Q: The target is an ester cyclase from Nitrolancea hollandica Lb: MSVEANMAIIQRRYQDLNRHDLDAAMTLLAPNFVFYAPGATEVTDASGWRRFFTMYYRAFPDLRFIEDQAFASGNNVALRWTAHGTQLNEFLSVPPTGKQITTLGIALFHIEGDKIAAEWLEFDQLGLVQQLGVILVRGRLASS
The starting binder is a nanobody, numbered sequentially along its chain: EVQLVESGGGLVQAGGSLRLSCVASGINISSTMLAWYRQPPGNERDWVATIHGDLTAYADSVKGRFTVSRDNAKNTLYLQMNSLEPEDTATYYCWDYDNGIWGQGTLVTVSS

The two are predicted to dock like this:
């Protein structure tokens, strides 16, 4: 599709997400859709995409995305975004805190026809959890 | 088995107020994460508000005007809607996050 048409698909994607309508957002995914979630060791599909976003909307039911900056070339769109939310439910073993979070992220989309065929999503998950008042300790390689 | 039944919808003039109710059966609302959604005529469904325990969150379009609450003794979820605008016209639904269950909806019409 044209750059304009590809950009419009991504704009529609975030409109659906900001209405919290994952069913509508999933209609934009191609049958062969592949999802590269942050920190994932393997690619997943549309059902994995749904599980990922369901987890976030359950934890942050007011989750809202701002499309900060988009670049398009051919059938690829890159988007820099900001997300805001308030923790109302358990998230990664962190009990509900009522705290507001702001996280910055990047997504890359590959468009085939009028559908999203691939999505690479990255954001600072550790930074998000730290905003909830939790510090994760990593790299303890040798027992003390 | 799990059922959610909304009521309290009707016609109201702009600037008016309504309180919607969602009576639950088969769940205990004191421990259940619940939401209000609305679907304007001919449009897609929008999230309105969520409650879980004592924590609440609201869509920007309703902040300061709508309040979600519950009465645990009546197993009932409420949505107090104040300063209603014509754009608030919709069928309002309650939603159970854990069971994936919708109520049947209650229609609110706000006239200008």
């Amino acid at each position: 599709m044209s750059v304009e048409a590809n950009m419009a698909i991504i704009q529609r994607r975030y409109q659906d997400l900001n209405r919290h309508d994952l069913d509508a957002a999933m209609t934009l995914l191609a049958p062969n859709f592949v999802f590269y979630a942050p920190g994932a060791t393997e690619v997943t599909d549309a059902s994995g995409w749904r599980r990922f976003f369901t987890m976030y909307y359950r934890a942050f039911p007011d989750l809202r995305f701002i499309e900060d900056q988009a670049f398009a070339s051919g059938n690829n769109v890159a988007l820099r975004w900001t997300a805001h939310g308030t923790q109302l439910n358990e998230f990664l073993s962190v009990p509900p805190t009522g705290k507001q979070i702001t996280t910055l992220g990047i997504a890359l989309f590959h468009i085939e026809g009028d559908k999203i065929a691939a999505e690479w999503l990255e954001f600072d998950q550790l930074g998000l959890v730290q905003q909830l008042g939790v510090i994760l300790v990593r790299g303890r390689l040798a027992s003390s | 088995e799990v059922q959610l039944v909304e009521s309290g919808g009707g016609l109201v003039q702009a600037g008016g107020s309504l309180r919607l109710s969602c009576v639950a059966s088969g769940i205990n609302i004191s421990s259940t994460m619940l939401a209000w959604y609305r679907q304007p005529p001919g449009n897609e469904r929008d999230w309105v508000a969520t409650i879980h325990g004592d924590l609440t969150a609201y869509a920007d379009s309703v902040k300061g005007r709508f309040t979600v609450s519950r009465d645990n003794a009546k197993n009932t979820l409420y949505l107090q809607m104040n300063s209603l605008e014509p754009e608030d016209t919709a069928t309002y639904y309650c939603w159970d996050y854990d069971n994936g269950i919708w109520g049947q909806g209650t229609l609110v019409t706000v006239s200008s």
Where do they meet?

A: The target site combines helix residues such as Arg19 and Arg58, strand residues such as Arg64 and Thr86, and loop residues including His20, Pro61, Asp62, Leu88 and Asn89. The binder's framework lies against Arg19 and His20, CDR1 and CDR2 reach Pro61 and Asn89, and CDR3 meets Arg58. All structures and binding effects here are computed, not measured.

Q: Making Met33→Phe, Thr50→Ala and His52→Val together in the binder would impair recognition of the target. True?

A: True, predicted recognition is severely impaired, so the starting design stays. Met33 in CDR1 rests against the target's Arg58, Pro61 and Asn89. In CDR2, Thr50 touches target Pro61 and Leu88, and His52 hydrogen-bonds to the Leu88 backbone. The mutant has no reliable modelled placement, and no single mutation can be blamed.

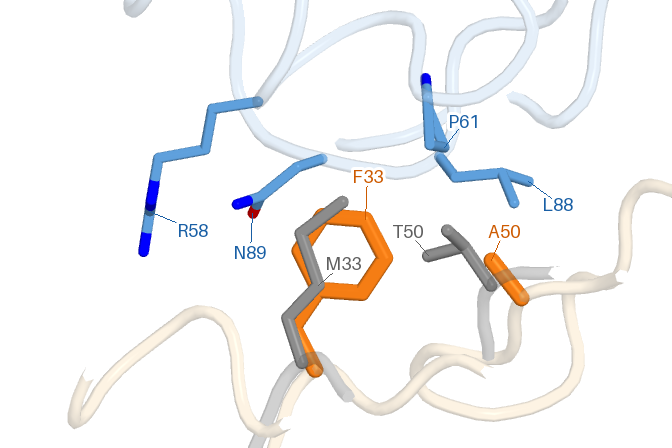
Met33→Phe and Thr50→Ala near target Arg58, Pro61, Leu88 and Asn89, with old side chains gray, new ones orange and target residues blue. These views use one predicted model apiece and draw its polar contacts as dashes; the text goes by what most predictions agree on, which may be fewer bonds.

Q: For Ala57→Ser, in which direction does binding change?

A: Predicted binding moves neither way, so alanine stays. Both side chains at this CDR2 position touch the target's Asp62 and Leu88, and the added hydroxyl finds no hydrogen-bond partner on the target.

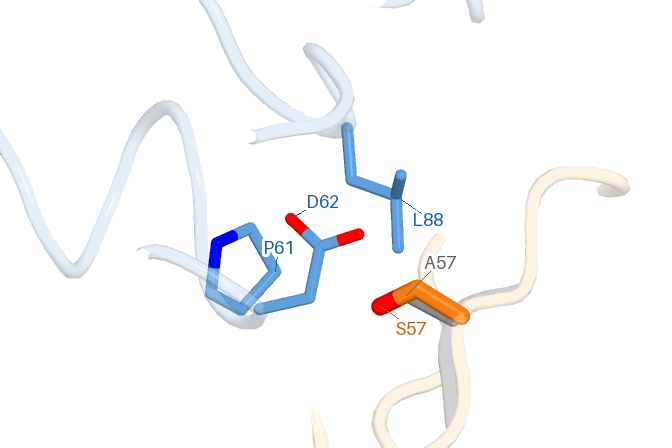
Ala57→Ser beside target Pro61, Asp62 and Leu88.

Q: Before I order Met33→Gln, does it hurt binding?

A: No, it is predicted to help, and this becomes the best design so far. Methionine only leans against the target, whereas glutamine hydrogen-bonds to the target's Arg58 backbone and to Asn89. The binder's Tyr97 also gains contact with target Pro61. An amide of similar length probably suits these polar groups better than a thioether does.

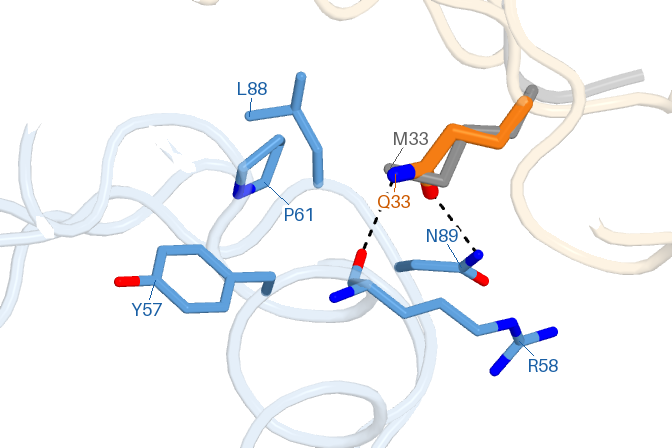
Met33→Gln among target Arg58, Pro61 and Asn89.

Q: Would you expect Ala57→Val to loosen the binder's hold?

A: No, the modelled hold tightens, and valine joins Gln33 in the best design so far. It keeps alanine's contacts with target Asp62 and Leu88 and also reaches Pro61 and Thr86. Its two extra methyl groups seem to fill space that alanine and serine leave empty. The gain comes despite a lost salt bridge between binder Glu44 and target Arg12.

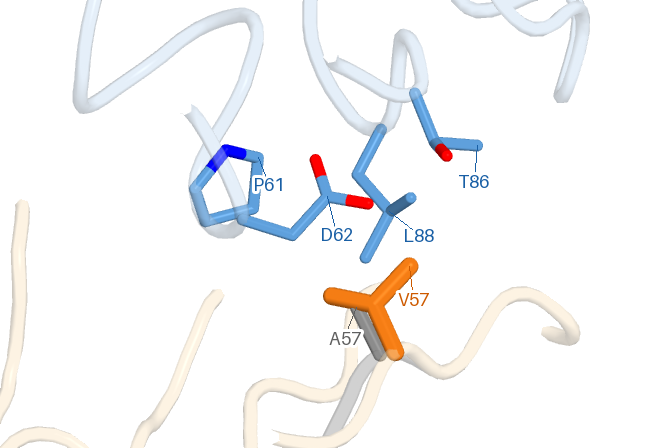
Ala57→Val among target Pro61, Asp62, Thr86 and Leu88.

Q: Asp98→Tyr would impair recognition. True?

A: True, predicted recognition suffers greatly, and aspartate stays. Asp98 in CDR3 forms a salt bridge with the target's Arg58. Tyrosine lies against that arginine and hydrogen-bonds to target Asn89, but apparently cannot make up for the charge. Salt bridges from binder Glu44 to target Arg19 and from binder Arg45 to target Asp23 also disappear.

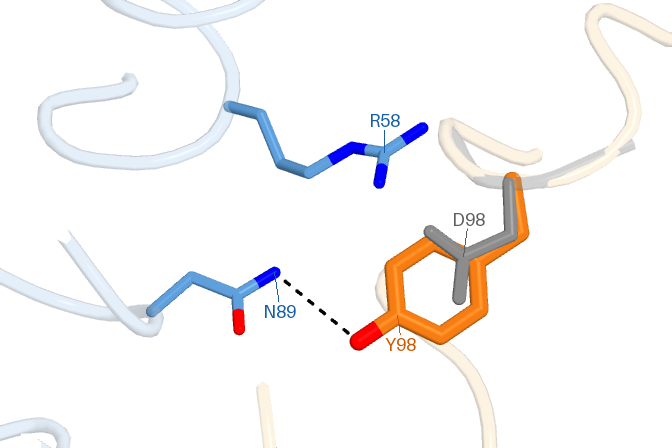
Asp98→Tyr near target Arg58 and Asn89.

Q: Which way does binding go with Ser31→Thr?

A: It stays about level in the predictions, and serine is kept. Neither side chain at this CDR1 position makes lasting contact with the target, so the extra methyl has little to act on.

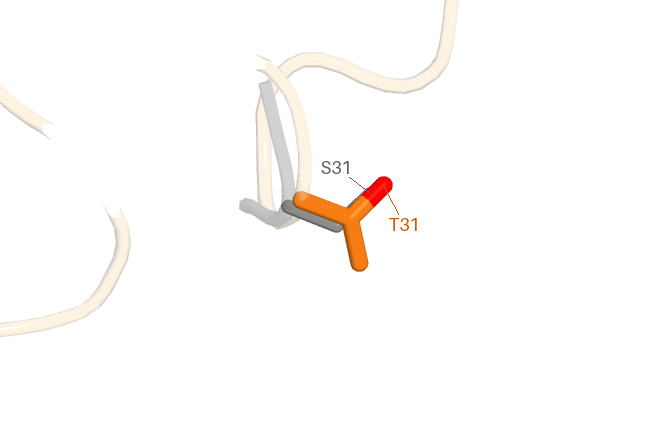
Ser31→Thr, with no target residue close enough to draw.

Q: If I order Thr50→Ser, Tyr97→Lys and Asp98→Glu together, does binding suffer?

A: Yes, heavily by prediction, and none is kept. In the best design so far, Thr50 touches target Pro61 and Leu88, Tyr97 covers target Arg58 and Pro61, and Asp98 pairs with that arginine. The mutant has no dependable bound arrangement. Lysine may be repelled by the arginine, and glutamate may be too long, but the three effects cannot be separated.

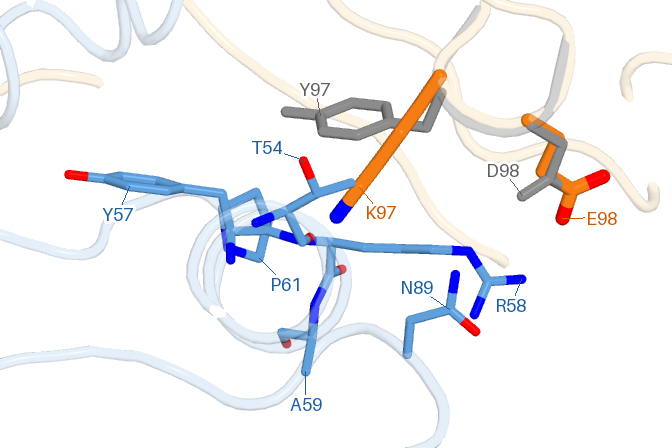
Tyr97→Lys and Asp98→Glu, overlaid on the earlier design's pose near target Tyr57, Arg58 and Pro61.

Q: Would Asp98→Ala loosen the hold?

A: Yes, the predicted hold loosens sharply, so alanine is not adopted. The salt bridge to target Arg58 goes, and the methyl makes no persistent contact in its place. Since alanine adds no bulk, the missing carboxylate is the likely cause.

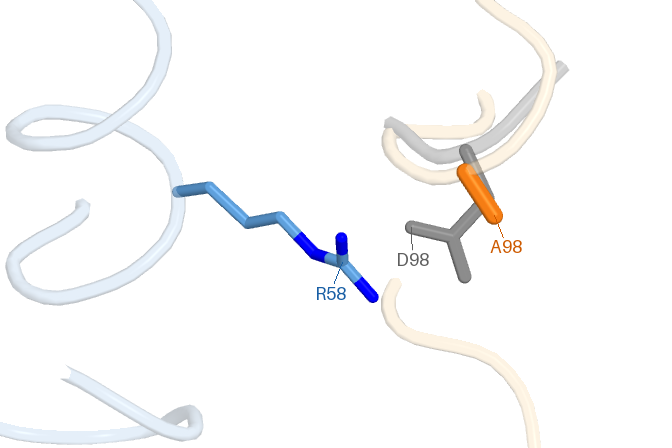
Asp98→Ala opposite target Arg58.

Q: Asp98→Ser would impair recognition. True?

A: True, computed recognition is far poorer, and aspartate remains. The mutant's position on the target is uncertain, so its contacts cannot be read. A short, neutral hydroxyl is presumably no substitute for a charged partner to target Arg58.

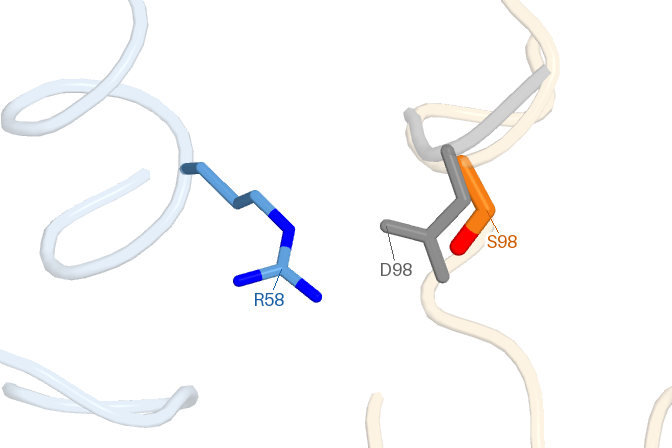
Asp98→Ser, overlaid on the earlier design's pose beside target Arg58.

Q: For Thr56→Met, what is the direction of any change?

A: Essentially none is predicted, so threonine stays. Both side chains at this CDR2 position only graze the target's Leu88. Binder Glu44 regains its salt bridge with target Arg12, without evident benefit.

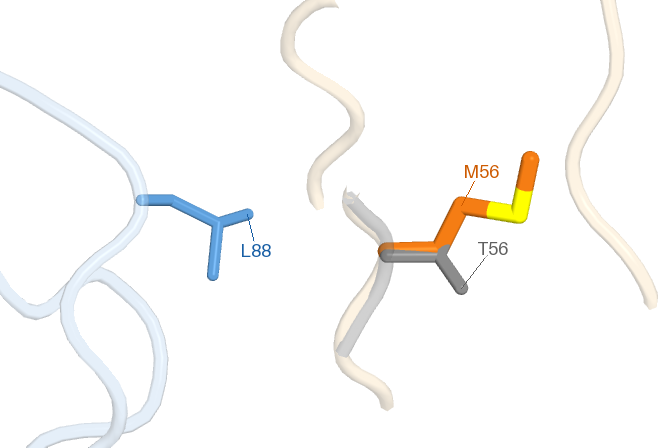
Thr56→Met near target Leu88.

Q: Before Asp98→Val goes on the order sheet, does it hurt binding?

A: Yes, predicted binding suffers badly, and the mutation is dropped. No trustworthy complex emerges. Valine is close to aspartate in size but nonpolar, which suggests that filling the space beside target Arg58 is not enough.

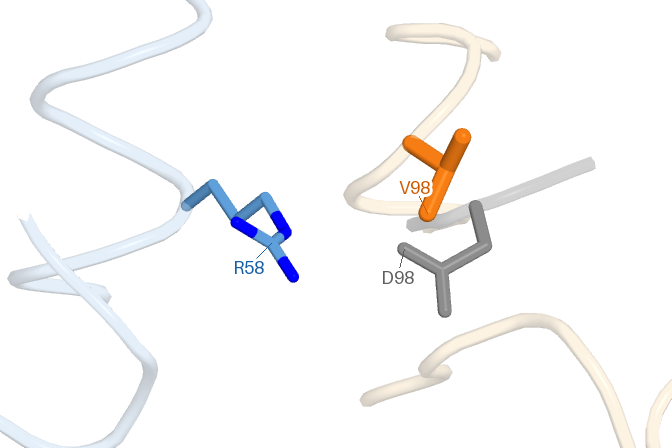
Asp98→Val beside target Arg58.

Q: Would you expect Val57→Met to loosen the hold?

A: Yes, the expected hold is much weaker, so valine stays. Valine nestles among target Pro61, Asp62, Thr86 and Leu88, while the mutant has no convincing placement. Methionine is also hydrophobic, but its longer, flexible chain may not fit there.

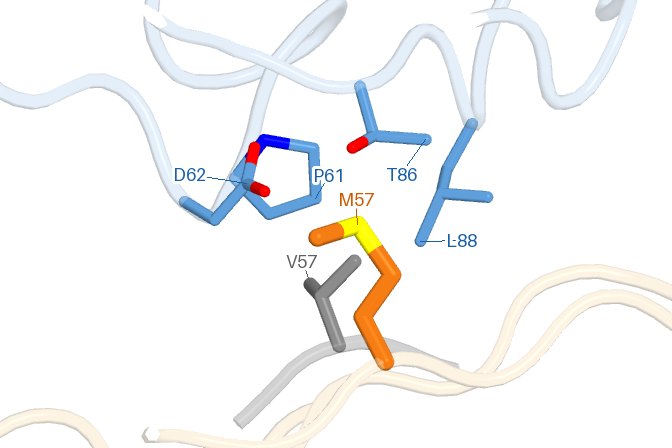
Val57→Met among target Pro61, Asp62, Thr86 and Leu88.

Q: Val57→Trp would impair recognition. True?

A: True, predicted recognition falls steeply, and valine is retained. Again there is no credible bound structure to inspect. The large indole probably overfills valine's niche, consistent with a size limit that methionine also exceeds.

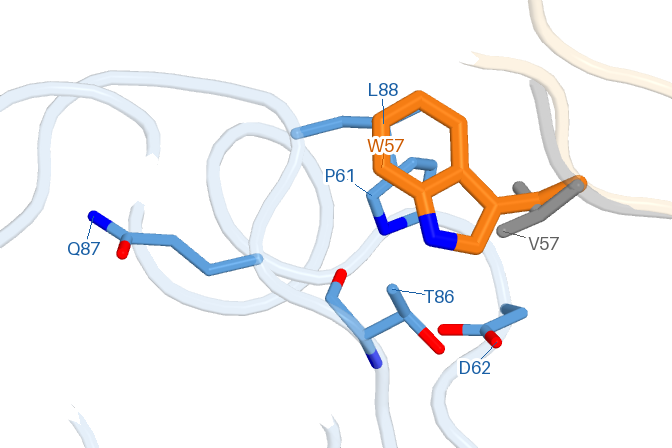
Val57→Trp, overlaid on the earlier design's pose near target Pro61, Asp62, Thr86 and Leu88.

Q: With Ile29→Val, Thr32→Ser and Leu55→Arg together, which way does binding move?

A: Upward: predicted binding improves, and all three enter the best design so far. In CDR2, Leu55 touches target Leu88 and Gly98. Arginine keeps those contacts and extends to target Thr97, hydrogen-bonding to its backbone. Binder His52 gains packing against target Leu88, while binder Glu44 loses a salt bridge with target Arg19. CDR1 positions 29 and 32 have no lasting target contact before or after. Arginine's reach is a plausible explanation, but no mutant isolates it.

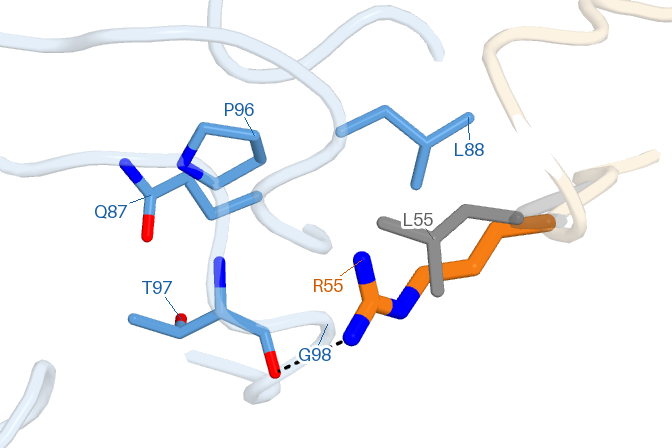
Leu55→Arg beside target Leu88, Pro96, Thr97 and Gly98.

Q: Before I order Asp98→Trp, does it hurt binding?

A: Yes, the predicted loss is large, and aspartate stays. Tryptophan lies against target Arg58, but the salt bridge is gone. As with tyrosine, an aromatic ring seems a poor exchange for the negative charge.

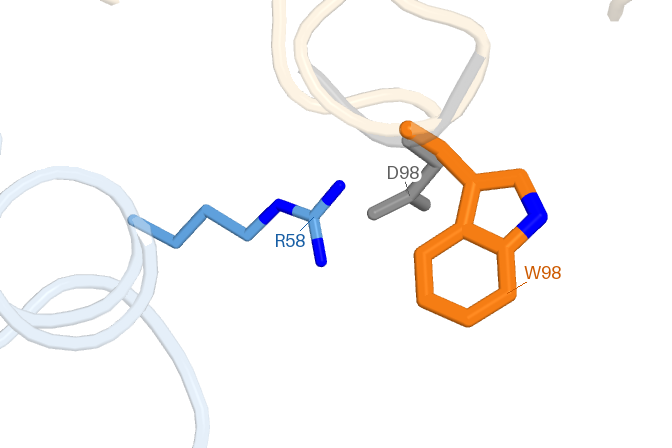
Asp98→Trp against target Arg58.

Q: Which design comes out best overall?

A: The one carrying Ile29→Val, Thr32→Ser, Met33→Gln, Leu55→Arg and Ala57→Val. It is predicted to bind far better than the start, with a confidently modelled interface.

Its sequence is: EVQLVESGGGLVQAGGSLRLSCVASGINVSSSQLAWYRQPPGNERDWVATIHGDRTVYADSVKGRFTVSRDNAKNTLYLQMNSLEPEDTATYYCWDYDNGIWGQGTLVTVSS

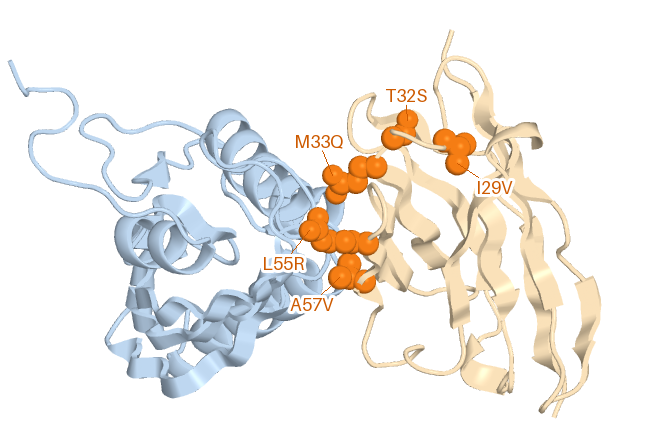
The final complex, with the target pale blue, the binder pale orange and side chains that differ from the start as orange spheres.

Q: What does this target want from a binder?

A: The predictions favor aspartate at binder position 98, paired with target Arg58, and glutamine at 33, hydrogen-bonding to that arginine's backbone and to Asn89. At binder position 57 they favor compact, branched valine against target Pro61, Asp62, Thr86 and Leu88. Arginine at 55, reaching the target's Thr97 backbone, is supported only as part of a combination.

The binder's Tyr37, Arg45 and Trp47 hold the stretch around target Arg19 and His20, partly through backbone hydrogen bonds, though none is varied here. Binder Thr50, His52 and Tyr97 cover target Arg58, Pro61, Leu88 and Asn89 between them. They change only within combinations predicted to bind much worse, so keeping them is prudent.

The mutations tried at binder positions 31 and 56 make little predicted difference. What the predictions warn against most clearly is an uncharged side chain at 98, whether small, polar or aromatic, and a long or bulky one at 57.